Minibinder replacements against a DUF2695 domain-containing protein

The binder covers a mostly helical surface on a DUF2695 domain-containing protein from Chitinophagaceae, where acidic side chains lie beside nonpolar residues and accessible backbone. Every effect on binding reported here, like every structure, comes from computation and not from experiment.

Target sequence: MPSKAEKERRKQLLAPLLQQAAETFEKGLPMPRERFHQLFDYLDEVLGIHGCDHSPGLTLSYLHAAGVEYPDAILIWLQEHGGHCDCEILANVEDLFE

Starting binder, 91 residues: QSLREAIKELMLKLREIHGRVGRRDARRVGPYFHELREARREKDYERFLRTARRLIEAYKEAAPDIDEEELRRLFREVRRRVEEYRRLLRQ

Predicted starting complex, target first:
């Protein structure tokens, strides 16, 4: 097992890489971070009411209602990040914003 | 993998079951999902486990054909990892 000093060394070497990855993620967002938070809040509410039909239908409804210019691009981005349906978007994609 | 992954697994399974129950049952227990989401975000794992247990019990009533043993296994895994996490932080 690695020593305590070796574990600390690993964390110090990884920290700059994790920071750069976080910055790359932010720059790649296809809409503002706040819009994603609004989407997640919406899904939290409406999935509790309607359930999930294994599609991103509720997400698409939100994007249209919010006036998002390229909703299909947002859906593609969500799929690439583990959100193939409304449930997965809330469970998997929101985690990336924490 | 960890506590984070165990929580995601349990939440995904619960939402899968939620999509299969009738609309009236979904509306009745839907607020528990909000509570789970808030508890996870706040790292209030005691509230998370308490809320998850309540939701599991509600689904046993609403959807008697669910795999109770799988839900119990996922719940126990989260609880075990919460205990492990607390032990490592408490010195």
């Amino acid at each position: 097992m690695p020593s305590k000093a070796e574990k600390e060394r690993r964390k110090q070497l990884l920290a700059p890489l994790l920071q750069q990855a976080a910055e790359t993620f932010e720059k790649g967002l296809p809409m503002p971070r706040e819009r994603f938070h609004q989407l997640f809040d919406y899904l939290d509410e409406v999935l509790g009411i309607h359930g999930c039909d294994h599609s991103p239908g509720l997400t698409l409804s939100y994007l249209h209602a919010a006036g998002v210019e390229y909703p299909d691009a947002i859906l593609i981005w969500l799929q690439e990040h583990g959100g193939h349906c409304d449930c997965e978007i809330l469970a998997n994609v929101e985690d990336l914003f924490e | 993998q960890s506590l984070r992954e165990a929580i995601k697994e349990l939440m995904l399974k619960l939402r899968e079951i939620h999509g299969r129950v009738g609309r009236r049952d979904a509306r009745r227990v839907g607020p528990y999902f909000h509570e789970l989401r808030e508890a996870r975000r706040e790292k209030d794992y005691e509230r998370f486990l308490r809320t998850a247990r309540r939701l599991i019990e509600a689904y046993k009533e609403a959807a008697p054909d669910i795999d109770e043993e799988e839900l119990r296994r996922l719940f126990r895994e989260v609880r075990r990892r919460v205990e492990e996490y607390r032990r490592l932080l408490r010195q």

One helical stretch of the target presents D41, D44, L47 and G48, then runs into a loop bearing G51, C52 and H54. Another presents C87, E88, L90, A91, N92, E94 and D95, with E98 just beyond.

On helix 1 of the starting binder, R4 forms salt bridges with target D95 and E98, K8 with D95, and R15 with D44. L12 rests against target E88 and A91, and H18 hydrogen-bonds to the G48 backbone. On binder helix 2, H34 hydrogen-bonds to target D44, R37 pairs with D41, D44 and E94, and R40 pairs with D95. Each mutant is built on and compared with the template, meaning the best design so far, initially the starting binder.

Mutant 1. G30E with H34K, both on helix 2, is predicted to be deleterious. In the template, G30 grazes target G48 and H34 hydrogen-bonds to target D44. The mutant has no reliable pose, so its contacts are unknown. A glutamate may fit poorly so near an acidic surface, or lysine may substitute badly for the histidine ring. Neither replacement is kept.

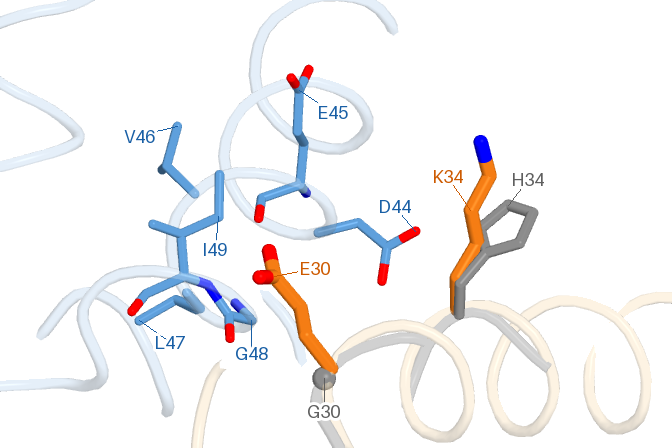
G30E and H34K laid onto the template's pose near target D44 and G48, with old side chains in gray, new ones in orange and target residues in blue. Each close-up shows one of several predicted models, with close polar atoms joined by dashes; only those that persist from model to model count as bonds in the text.

Mutant 2. R15N on helix 1 and R41V on helix 2 are predicted to be strongly deleterious together. R15 pairs with target D44 and lies against C87, while R41 only brushes target D41, E94 and E98. The mutant cannot be placed with confidence. Both replacements shorten a side chain and remove positive charge facing acidic residues, a plausible cost. The template stands.

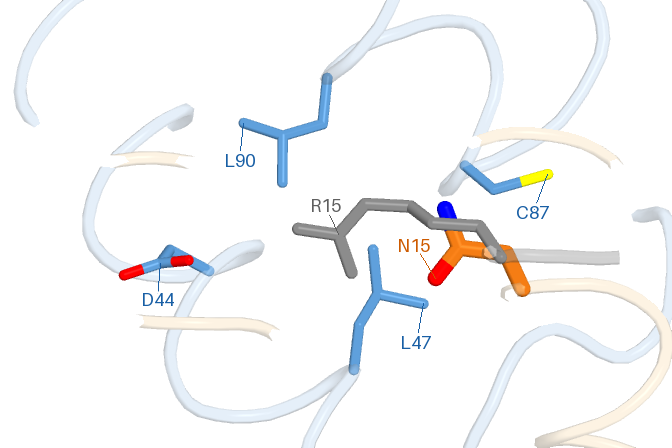
R15N with target D44, L47, C87 and L90.

Mutant 3. For R15T with R37M, the predicted effect is strongly deleterious. Threonine cannot reproduce the R15 salt bridge to target D44, and methionine lacks the charge with which R37 engages target D41, D44 and E94. No dependable pose emerges. Leaving this acidic cluster without its partners is a likely cause, though the share of each replacement is unknown. Both are dropped.

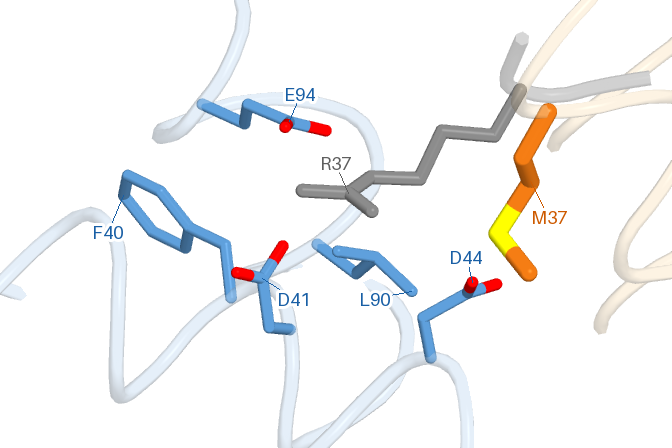
R37M laid onto the template's pose among target F40, D41, D44, L90 and E94.

Mutant 4. R15Y and G19S, a turn apart on helix 1, are predicted to be strongly beneficial. Y15 gives up the arginine's salt bridge to target D44, keeps the contact with C87, adds packing against L47 and forms a main-chain hydrogen bond with the C52 backbone. Where G19 merely skims target G51 and C52, S19 sits against both and hydrogen-bonds to the C52 backbone. Binder R4 loses its salt bridge to target E98. Nonpolar packing and a closer fit to the loop appear to outweigh the lost charge pairs, although neither replacement can be credited alone. This mutant becomes the template.

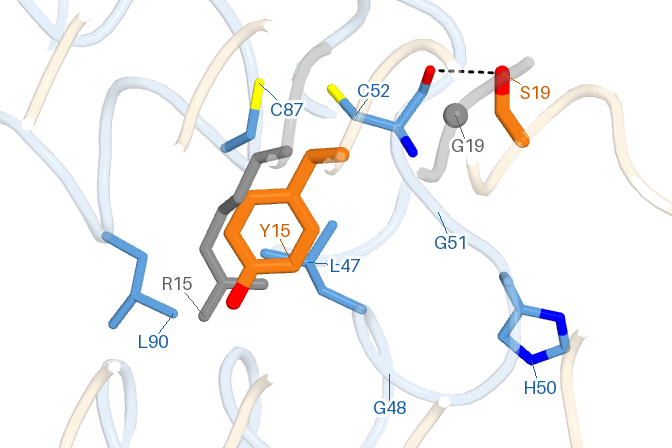
R15Y and G19S with target L47, G51, C52 and C87.

Mutant 5. Combining K8N on helix 1 with R40L on helix 2 is predicted to be strongly deleterious. Template K8 lies along target A91, N92 and D95 and pairs with the D95 carboxylate, while R40 hydrogen-bonds to the A91 backbone. The mutant's placement is too uncertain to read contacts from. Asparagine may be too short to cover the same surface, and a leucine side chain cannot donate a hydrogen bond. The template is unchanged.

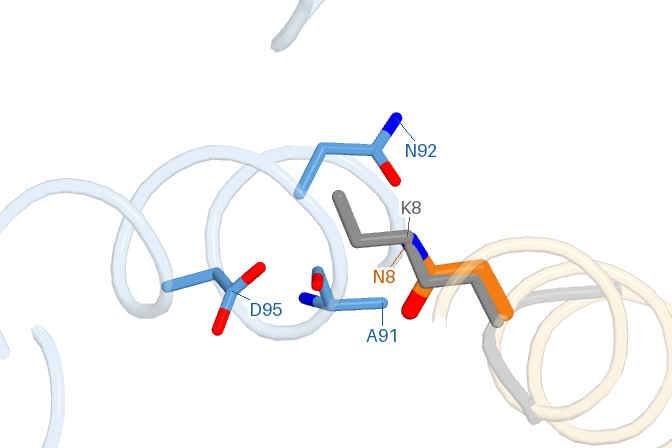
K8N laid onto the template's pose beside target A91, N92 and D95.

Mutant 6. R4F with L12H, both on helix 1, is predicted to be neutral. F4 still leans on target D95 but cannot form the arginine's salt bridge. L12 contacts target C87, E88 and A91, whereas H12 contacts H54 and C87. Elsewhere, binder K8 loses its hold on target D95 and S19 its packing against C52, while binder R40 and R41 gain salt bridges to E94. Gains and losses seem to cancel, and the pair is not carried forward.

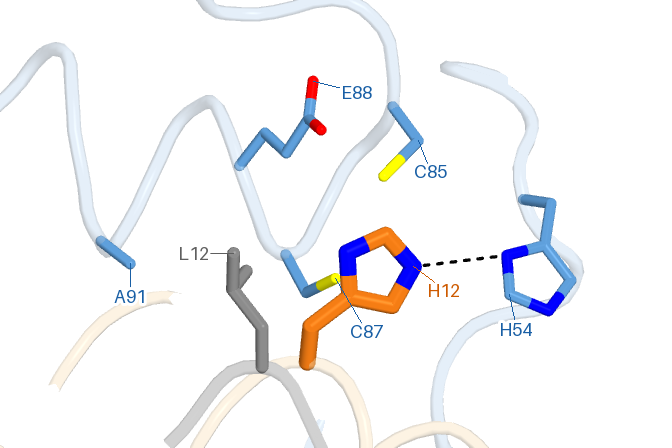
L12H with target H54, C87, E88 and A91.

Mutant 7. The prediction for S19L with H34K is strongly deleterious. Template S19 fits against target G51 and C52 and bonds to the C52 backbone, and H34 both touches and hydrogen-bonds to target D44. No trustworthy pose is found for the mutant. Leucine lacks the hydroxyl and may crowd the loop, but H34K also appears in mutant 1 and could contribute. Both are discarded.

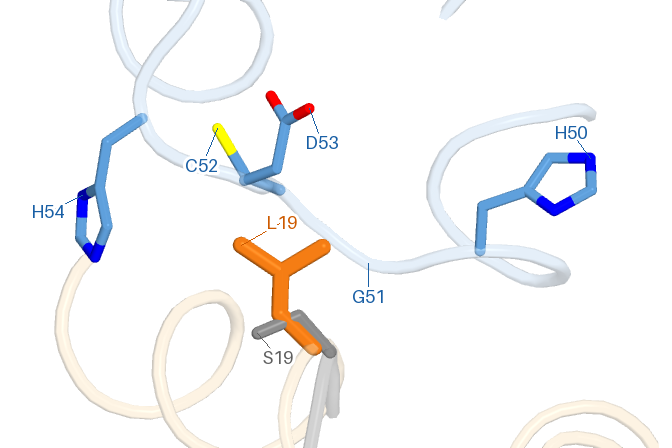
S19L laid onto the template's pose beside target G51, C52 and H54.

Mutant 8. K8Q and H18Q, both on helix 1, are predicted to be beneficial. Q8 loses the lysine's salt bridge to target D95 and its packing against A91 and D95, but stays against N92 and hydrogen-bonds to the A91 backbone. Q18 preserves the histidine's bond to the target G48 backbone and its contact with G51, while losing the packing against G48. Flexible, neutral amides may suit these exposed backbone groups, though the two effects are not separated. The mutant is the new template.

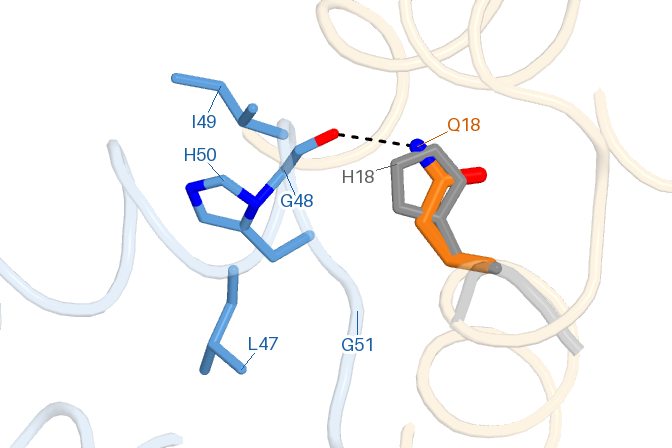
H18Q with target L47, G48, H50 and G51.

Mutant 9. On helix 2, F33L with L36M is predicted to be beneficial. F33 rests on target G48, whereas the smaller L33 makes only glancing contact with D44, L47 and G48. Position 36 has no persistent target contact before or after. Binder Q8 loses its bond to the target A91 backbone, and binder E38 comes close to the like-charged target D44. These contacts do not explain the gain. Both replacements enter the template.

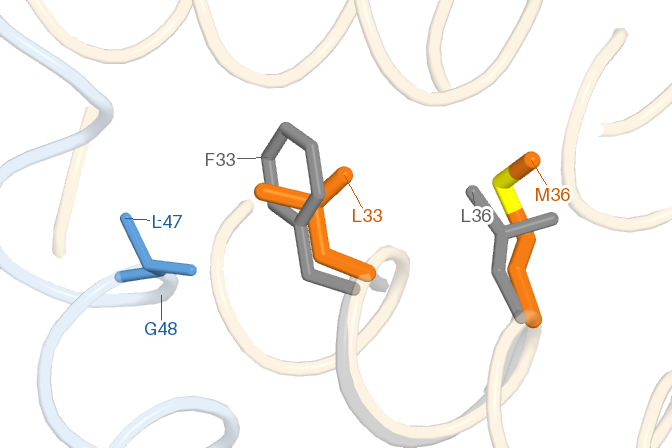
F33L and L36M with target L47 and G48.

Mutant 10. E16T with Q18S, both on helix 1, is predicted to be strongly deleterious. E16 lies against target H54, but T16 only brushes H54 and C87. S18 keeps neither the glutamine's bond to target G48 nor its contact with G51. Binder Y15 gains contact with target A91 but loses its backbone bond to C52. New hydrogen bonds from binder Q8 to target D95 and from R40 to the L90 backbone evidently do not compensate. The shorter side chains may loosen the grip on the loop, and the template is retained.

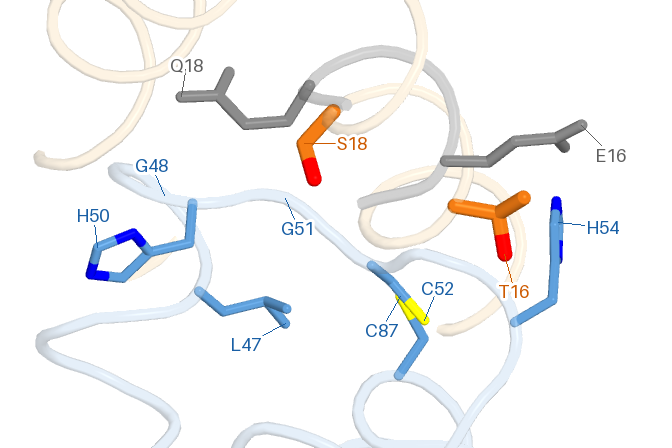
Q18S and E16T with target G48, G51, C52, H54 and C87.

Mutant 11. Y15W paired with R41H has a strongly deleterious predicted effect. Template Y15 nestles against target L47, C87 and L90 and bonds to the C52 backbone, and R41 pairs with target E94. The mutant adopts a different pose, with W15 against target P56 and L75 and H41 without a lasting contact. The larger indole may not fit the tyrosine's site, and the lost charge may also matter. Neither replacement is adopted.

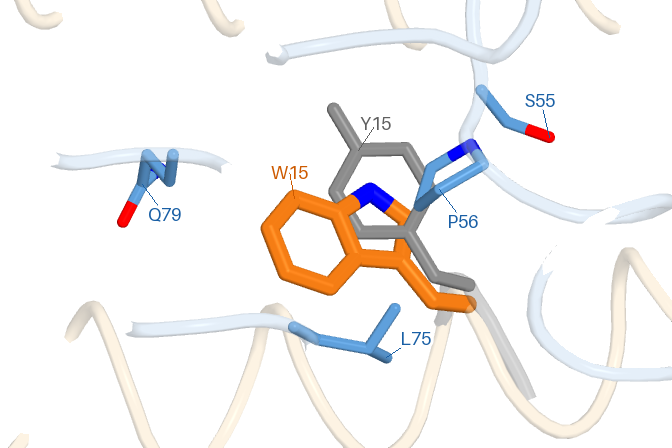
Y15W near target P56 and L75, with the template laid onto the mutant's pose.

Mutant 12. The adjacent replacements R40K and R41P are predicted to be strongly deleterious. R40 bonds to the target A91 backbone and pairs with D95, while R41 pairs with E94. The binder shifts to another pose, in which neither K40 nor P41 holds a target contact. Proline probably disturbs helix 2, and lysine retains the charge but not the hydrogen-bonding geometry of arginine. The template stays.

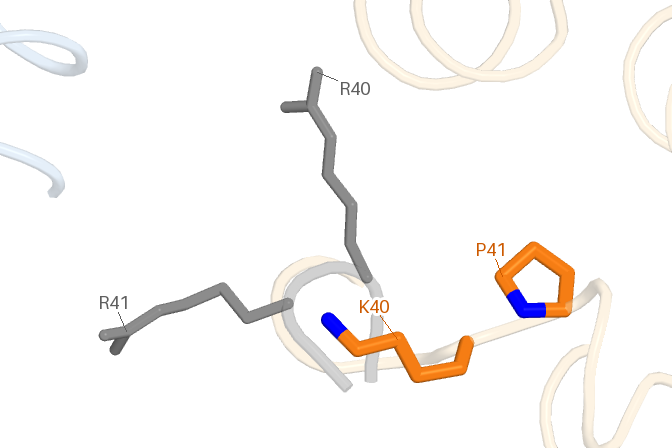
R40K and R41P, with the template laid onto the mutant's pose and no target residue near enough to draw.

Mutant 13. Together, G30H and R40N on helix 2 are predicted to be strongly deleterious. Where G30 hardly reaches target G48, H30 presses against it and hydrogen-bonds to the D44 backbone. N40 just grazes target D95, losing the arginine's salt bridge and its bond to A91. Binder Q8 gains a hydrogen bond to target D95, and binder E38 is no longer close to D44. Because the other changes look favorable, losing R40 is a plausible cause, although a cost from bulk at position 30 cannot be excluded. The pair is set aside.

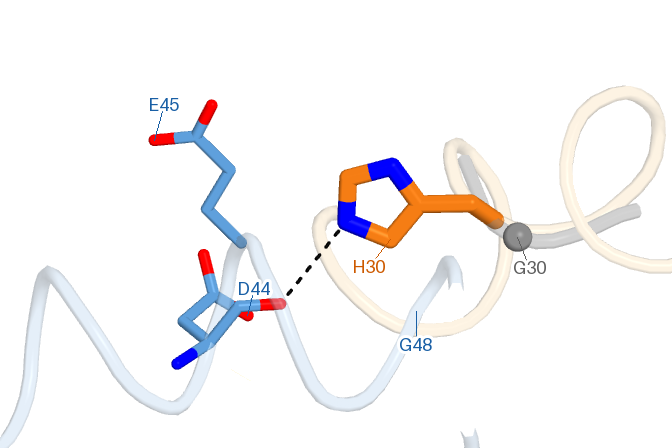
G30H with target D44, E45 and G48.

Mutant 14. For E16H with H34M, the predicted effect is neutral. H16 keeps the glutamate's contact with target H54 and extends to C52 and C87. M34 remains against target D44 without the histidine's hydrogen bond. Binder Q8 regains its bond to the target A91 backbone, and the close approach of E38 to D44 disappears. Added packing may offset the lost bond, which seems dispensable in this setting. The template does not change.

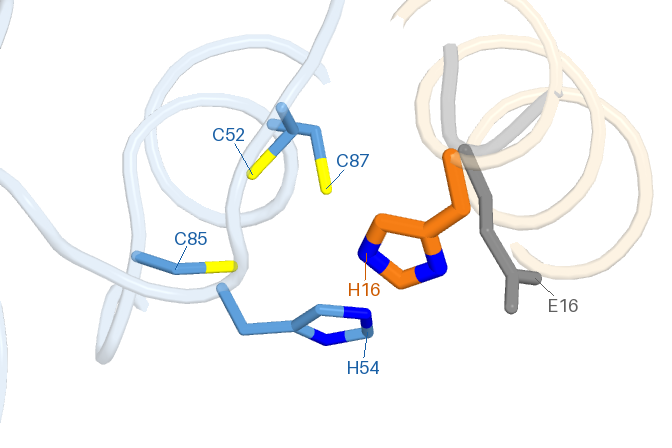
E16H with target C52, H54, C85 and C87.

Mutant 15. E16D with Q18R is predicted to be strongly deleterious. The shorter D16 scarcely reaches target H54, and R18 lies against target L47 and G48 instead of bonding to G48 and touching G51. Binder Y15 and S19 both lose their bonds to the target C52 backbone, and Y15 trades L47 for A91. Binder R40 gains a bond to the target L90 backbone and a salt bridge to E94. As in mutant 10, gains elsewhere seem unable to make up for releasing the loop. Both replacements are left behind.

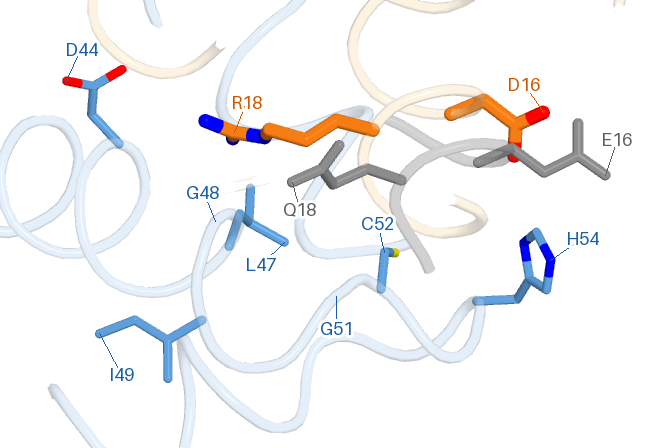
Q18R and E16D with target L47, G48, G51, C52 and H54.

Mutant 16. Y15R with H34L is predicted to be strongly deleterious. The replacements remove the ring that rests on target L47, C87 and L90 and the histidine that bonds to target D44, and the resulting pose is unreliable. The starting binder docks with R15 and mutant 14 tolerates M34, so the cause may be the lost tyrosine packing, leucine's branched shape, or the combination. The template is kept.

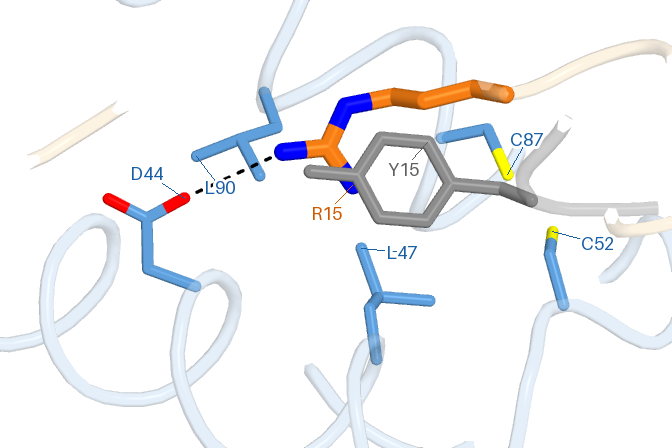
Y15R with target D44, L47, C52, C87 and L90.

The best design overall is mutant 9, which carries K8Q, R15Y, H18Q, G19S, F33L and L36M. Its predicted binding is far better than that of the starting binder, and its interface is modelled with confidence.

Final sequence: QSLREAIQELMLKLYEIQSRVGRRDARRVGPYLHEMREARREKDYERFLRTARRLIEAYKEAAPDIDEEELRRLFREVRRRVEEYRRLLRQ

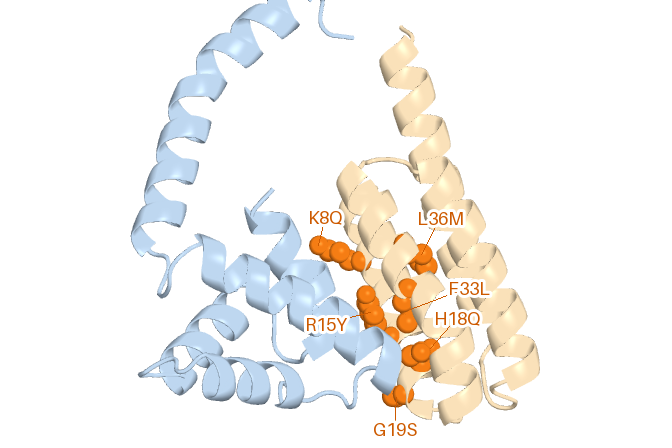
The whole final complex, with the target in pale blue, the binder in pale orange and side chains that differ from the start as orange spheres.

On helix 1, the predictions favor a close fit to the target's loop and the nonpolar patch beside it. This means tyrosine at binder position 15 against target L47, C87 and L90, a small hydrogen-bonding residue such as serine at 19 for the C52 backbone, and glutamine at 18 to reach the G48 backbone. Position 16 does best when it reaches target H54, as glutamate or histidine does. Glutamine serves at 8, so not every salt bridge needs preserving.

On helix 2, the predictions favor arginines facing the acidic residues: R37 for target D41, D44 and E94, R40 for D95, and R41 for E94. Histidine at 34 suits target D44, with methionine tolerated alongside H16. The L33 and M36 pair is also favored, for reasons the contacts leave open.

Because every mutant pairs two replacements, the warnings are inferences. The predictions argue against removing those arginines, placing proline in helix 2, lysine at 34 or tryptophan at 15, adding bulk at 19 or 30, and making changes at 16 and 18 that break the hydrogen bonding to the target C52 backbone.